Minibinder variants against a Streptosporangiales anti-sigma factor antagonist

A loop leucine, surrounded by nonpolar side chains of the binder, was the landmark of the site studied on an anti-sigma factor antagonist from Streptosporangiales. The site also included acidic and aromatic loop residues and a largely nonpolar helical surface.

Target sequence: MPMTTDESTYELPGGGTPDWLTVRVEERDGHAVVRLDGELDLLTRPLLSAACDDLLSRGVRRIVIDATGLSFSDCAGLSALLGVRREAWRRGGSLVLTGVHGMPARLLAITGAAATLLPAETTGPAQAVGE

The 63-residue starting minibinder, two helices joined by a loop, had the sequence: SKEMIEHFKIAHKRLYKKLLNFGKHPPKYVKSEEDIERLLKEFRKEFIKFYKEFKKLNPEKFN

The two are predicted to dock like this:
Amino acid sequence: MPMTTDESTYELPGGGTPDWLTVRVEERDGHAVVRLDGELDLLTRPLLSAACDDLLSRGVRRIVIDATGLSFSDCAGLSALLGVRREAWRRGGSLVLTGVHGMPARLLAITGAAATLLPAETTGPAQAVGE
Amino acid sequence: SKEMIEHFKIAHKRLYKKLLNFGKHPPKYVKSEEDIERLLKEFRKEFIKFYKEFKKLNPEKFN
């Protein structure tokens, strides 16, 4: 699988946004990969929420959040992940989290959110593969 | 559940340090120490909500 270099960095209007999370979005054929790099917390979670809401508003139905670069999350960050997943499902789509490790993975395990967010063990049917 | 409390303490400290380190270029919604206090209170409320929901949904992890 080739390394994507065509991702665009999502920015909130207004500037002054904390630097410790970068959200990169690659969109194609009705699905998107949202790559997280850094820390998803109370202060940075608006960046994730806005990027995903923008995708869903434009008709994207399948969102994969690539958390390979996610080094830390707190409960506010986890709340944002669950919120965007719920919104995706409300609109008839899906959202899964991949590549999560370290402290964020531990947070998912101790909160029980792994069953909701991770692709192999979701509450619905087998997750749609990229098509 | 003790692991959740430990995670919360780490996360609270990290948030506090990040809010203090904003002195050069704070986000527009963090302009005063009152804003910092409000955000820390909001973070604590979010954790309490998560902890209560986790106990409800995963009672086996508290046995």

All structures were modelled, so every effect on binding is a prediction, not a measurement. Each candidate was made from the template, meaning the best design up to that point.

The first candidate changed Glu3 to Phe in helix 1 and came out level in the prediction. Glu3 had formed a salt bridge with target Arg106 and touched Ile110, whereas the ring lay against Met103, Arg106, Leu107 and Ile110. Wider packing may have offset the lost charge pair. The mutation was not kept.

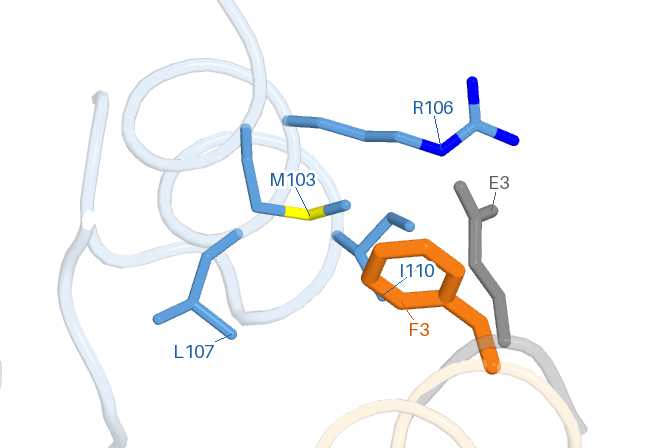
Glu3 to Phe beside target Met103, Arg106, Leu107 and Ile110, with the old side chain gray, the new one orange and target residues blue. Dashes in these pictures mark polar contacts in a single prediction; the description keeps to bonds found in a majority of the models.

With Tyr29 to Ile in the loop and Phe47 to Tyr in helix 2, the modelled interface deteriorated sharply. Tyr29 had rested on target Leu43 and Phe47 on Cys75, but the candidate could not be placed reliably. Burying a hydroxyl near Cys75 may have been costly, although neither mutation was tested alone.

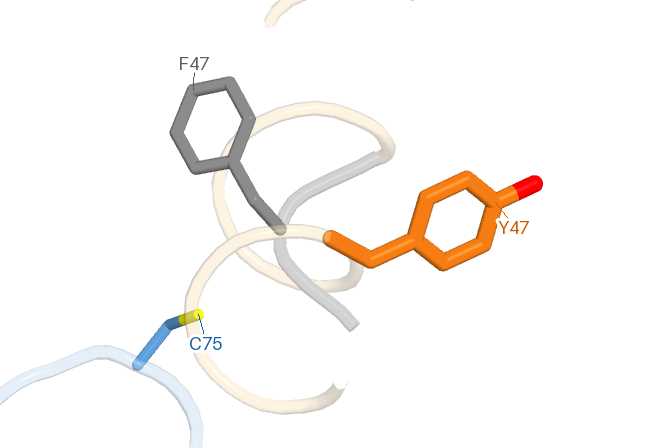
Phe47 to Tyr, overlaid on the template's pose near target Cys75.

Pro27 to Lys, in the loop, made no appreciable difference to the prediction and was set aside. The proline had only grazed target Gly16, and the lysine found no lasting partner, suggesting a peripheral position.

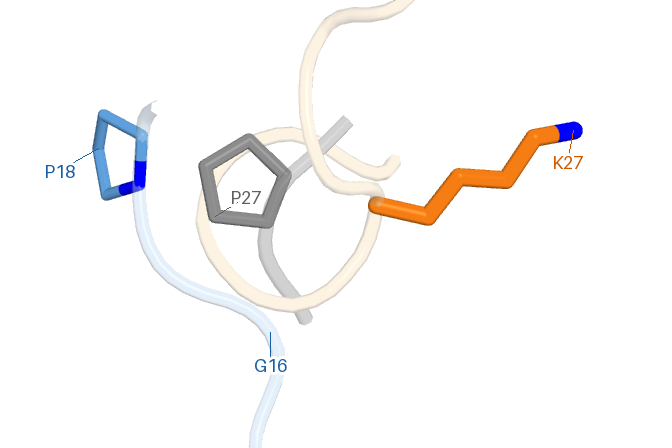
Pro27 to Lys near target Gly16 and Pro18.

Lys18 to Glu, in helix 1, was computed to be strongly unfavorable. The lysine had lain against target Trp20 and formed salt bridges with Glu39 and Asp41. No dependable binding geometry emerged for the glutamate variant, plausibly because attraction to these acids had become repulsion.

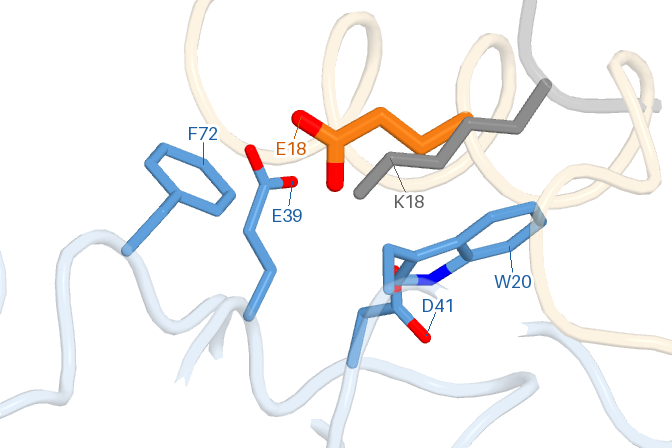
Lys18 to Glu, overlaid on the template's pose near target Trp20, Glu39, Asp41 and Phe72.

A candidate combining Arg14 to Lys in helix 1 with Phe43 to Tyr in helix 2 came out far behind in the prediction. Arg14 had paired with target Glu39 and leaned on Phe72, while Phe43 had met Leu42 and Asp74. The shorter cation or the added hydroxyl might have fitted poorly, but the complex was too uncertain to tell.

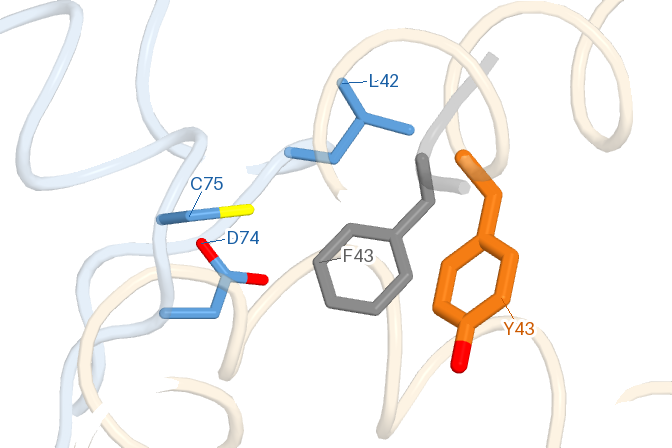
Phe43 to Tyr, overlaid on the template's pose near target Leu42, Asp74 and Cys75.

Lys18 to Val, together with Glu42 to Met in helix 2, made the modelled interface deteriorate greatly. Valine could not replace the salt bridges to target Glu39 and Asp41, a likely contributor. Whether methionine preserved the glutamate's contact with target Leu42 was unclear, since the binder's position was unresolved.

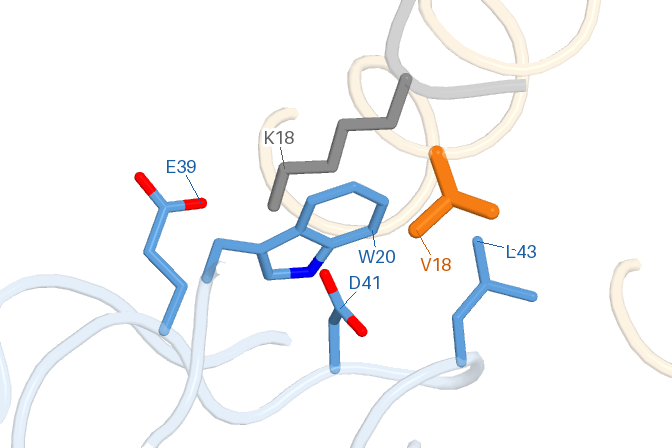
Lys18 to Val, overlaid on the template's pose near target Trp20, Glu39, Asp41 and Leu43.

Ala11 to Met, in helix 1, was computed to be unfavorable. The alanine's methyl group had sat against target Phe72, where a long side chain may have lacked room. No trustworthy arrangement was obtained to confirm such crowding.

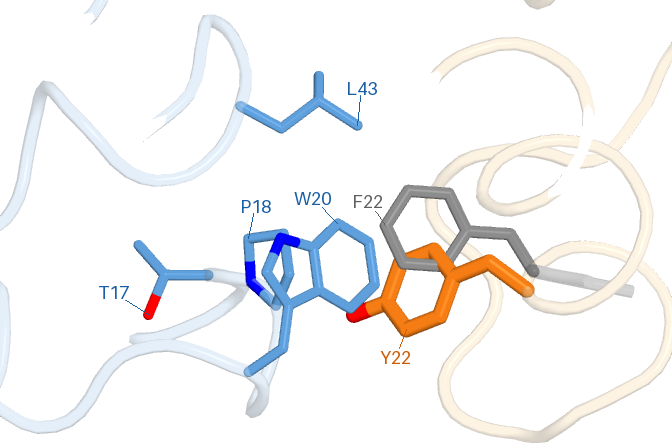
Phe22 to Tyr near target Thr17, Pro18, Trp20 and Leu43.

That caption belongs to the candidate tried just before Ala11 to Met, in which Phe22 to Tyr in helix 1 and Leu39 to Thr in helix 2 left the prediction essentially unchanged. Tyrosine kept the ring's contacts with target Pro18 and Trp20 but lost Leu43, while threonine touched Leu43 as the leucine had. Both positions appeared to tolerate a hydroxyl, and neither mutation was kept.

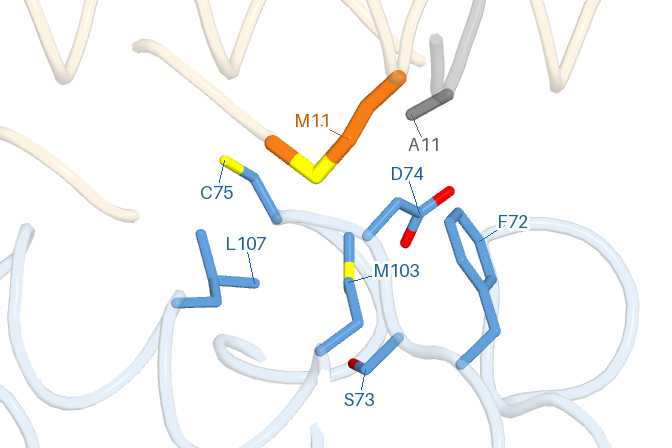
Ala11 to Met near target Phe72, Ser73, Asp74, Cys75, Met103 and Leu107.

Pairing Lys18 to Val with Glu42 to Tyr put the next candidate far behind in the prediction. It had no credible docked arrangement, so any packing of tyrosine on target Leu42 could not be judged. The similar result with methionine at binder position 42 pointed toward the shared loss of the lysine's salt bridges, without proving it.

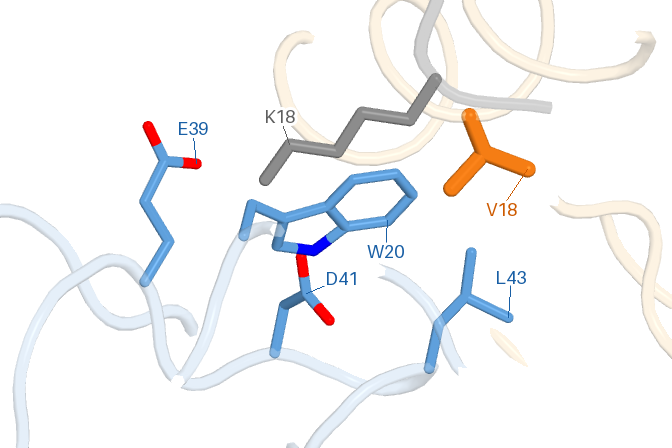
Lys18 to Val, overlaid on the template's pose near target Trp20, Glu39, Asp41 and Leu43.

Arg14 to Met with Lys18 to Ile was computed to be highly unfavorable. Both positive charges facing target Glu39 and Asp41 were removed, and the binder could not be positioned with confidence. Nonpolar side chains presumably offered those carboxylates little in exchange for displaced water. The starting design remained the template.

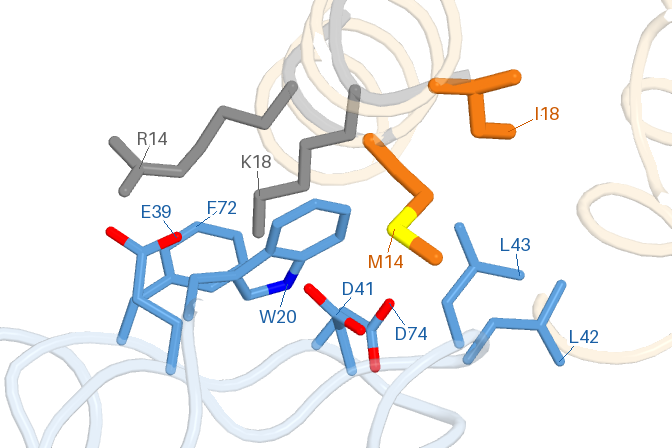
Arg14 to Met and Lys18 to Ile near target Trp20, Glu39, Asp41 and Phe72.

With Phe54 to Ala in helix 2, the modelled interface improved greatly, and this candidate became the template. The ring had pressed on target Ile110 and Thr111, which alanine only brushed. Elsewhere, binder Lys49 gained a hydrogen bond to target Ser79, and binder Leu19 lost contact with target Leu43. Removing bulk may have let helix 2 settle more comfortably.

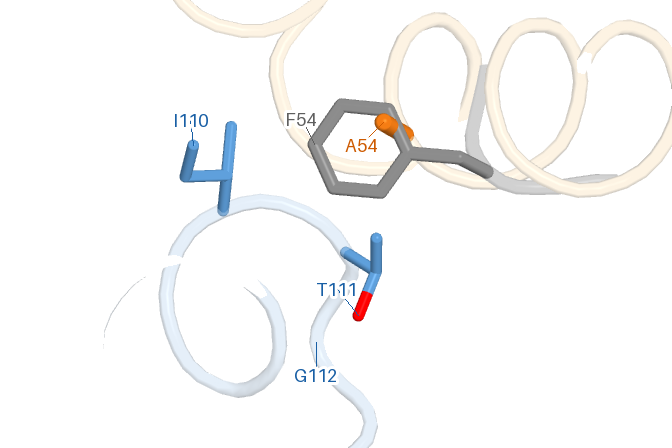
Phe54 to Ala near target Ile110, Thr111 and Gly112.

Pro26 to His in the loop and Phe50 to His in helix 2 came out ahead in the prediction, and both were carried forward. Phe50 had contacted target Cys75, Leu78, Ser79, Leu82 and Thr111. His50 retained Cys75 and Leu78 and hydrogen-bonded to Ser79, while position 26 had no stable contact before or after. A polar ring may have suited the serine better, though the mutations were not separated and packing around target Leu43 also shifted.

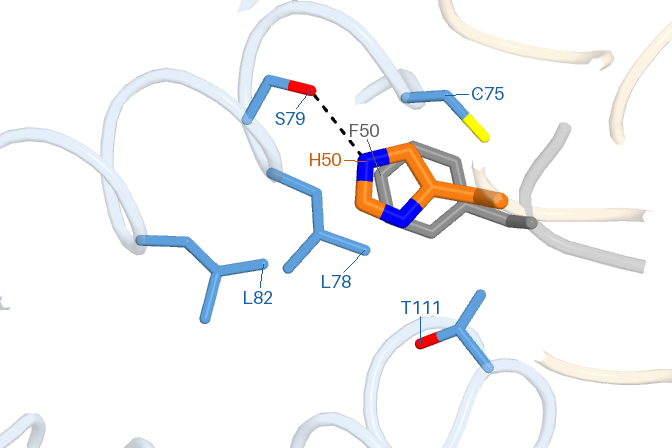
Phe50 to His near target Cys75, Leu78, Ser79, Leu82 and Thr111.

Arg14 to Trp with Lys18 to Phe caused the modelled interface to deteriorate severely. No reliable complex was found. The bulky, uncharged rings could not reproduce the salt bridges to target Glu39 and Asp41, which probably outweighed any packing available on Trp20 or Phe72.

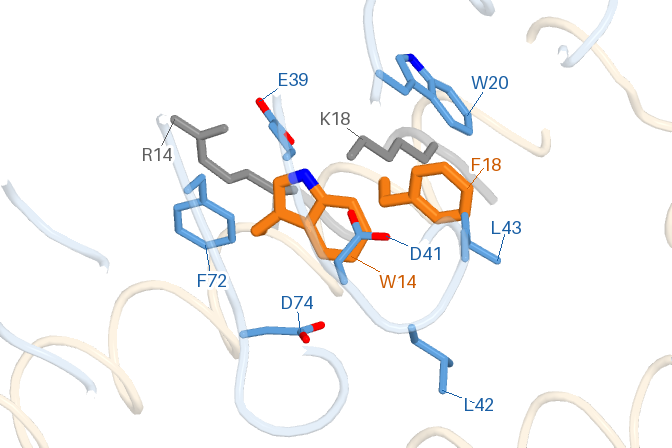
Arg14 to Trp and Lys18 to Phe, overlaid on the template's pose near target Trp20, Glu39, Asp41 and Phe72.

Arg14 to Ile with Tyr29 to Ile was computed to be about neutral and was not retained. Ile14 gave up the bridge to target Glu39 but still touched Phe72, and position 29 moved from target Pro13 to Gly16. The charge at position 14 thus seemed dispensable while Lys18 remained. This also cast suspicion on Phe47 to Tyr and Phe43 to Tyr in the earlier pairs, although the template had since changed.

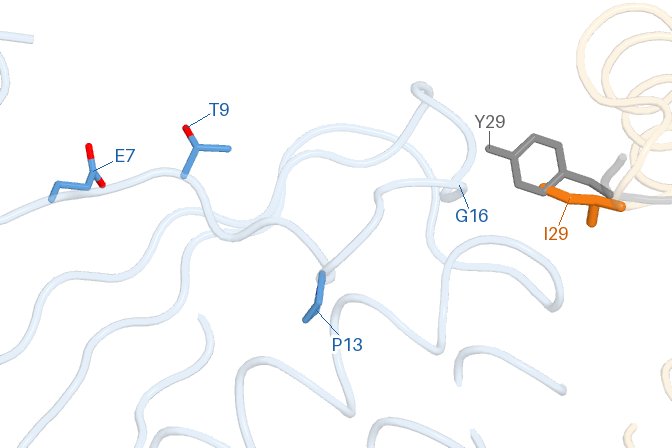
Tyr29 to Ile near target Glu7, Thr9, Pro13 and Gly16.

Asn21 to Tyr and Phe22 to Leu, both in helix 1, were together computed to be favorable and entered the template. Asn21 had lacked a consistent partner, whereas tyrosine lay against target Pro18 and Trp20. Phe22, which by then touched only target Leu12, gave way to a leucine contacting Trp20 and Leu43. Fuller coverage of this nonpolar patch was a plausible explanation, with neither mutation separately credited.

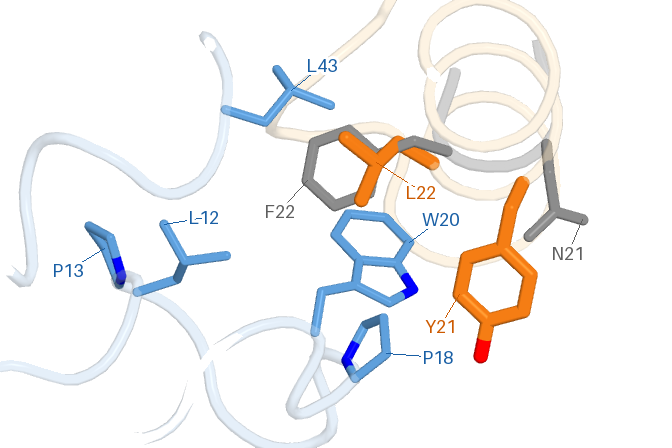
Asn21 to Tyr and Phe22 to Leu near target Leu12, Pro13, Pro18, Trp20 and Leu43.

Leu15 to Phe and Lys18 to Tyr, both in helix 1, came out far behind in the prediction. Phe15 added target Leu42 to the existing Leu43 contact, and Tyr18 still touched Trp20 and Leu43. However, the bridges to Glu39 and Asp41 disappeared, and binder Tyr21 lost target Trp20. Packing apparently could not replace the charge, though Phe15 may also have contributed.

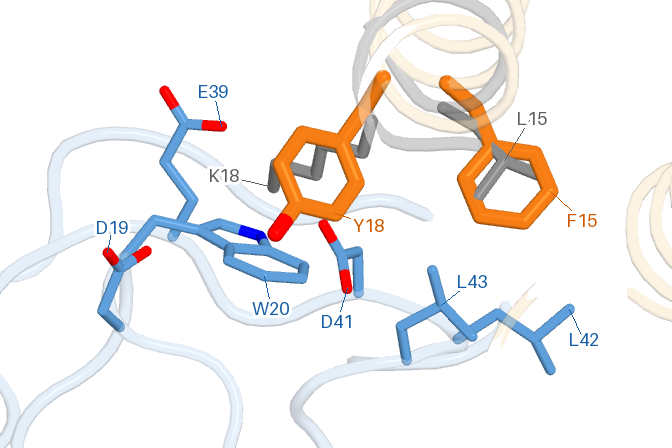
Leu15 to Phe and Lys18 to Tyr near target Trp20, Glu39, Asp41, Leu42 and Leu43.

The best design overall carried Asn21 to Tyr, Phe22 to Leu, Pro26 to His, Phe50 to His and Phe54 to Ala. It came out far ahead of the start in the prediction, with a confidently modelled interface in which His26 now hydrogen-bonded to the backbone of target Gly16.

Final sequence: SKEMIEHFKIAHKRLYKKLLYLGKHHPKYVKSEEDIERLLKEFRKEFIKHYKEAKKLNPEKFN

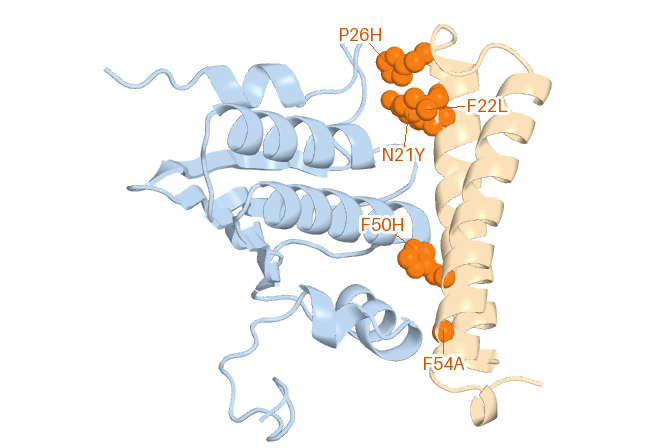
The final complex, with the target pale blue, the binder pale orange and side chains that differ from the start as orange spheres.

Against this target, the predictions favored lysine at binder position 18, bridging target Glu39 and Asp41; every candidate that replaced it fell far behind. They also favored Tyr21 with Leu22 over the target's Pro18, Trp20 and Leu43 patch, a polar ring at position 50 beside target Ser79 (tested only with His26), and small side chains at positions 11 and 54, facing target Phe72 and Thr111. Binder His7 and Glu46 made polar contacts but were never varied, while positions 3, 14, 27, 29 and 39 tolerated some change. The predictions argued against acidic or uncharged residues at position 18, bulk at 11 or 54 and, less certainly, hydroxyls on the rings at 43 and 47.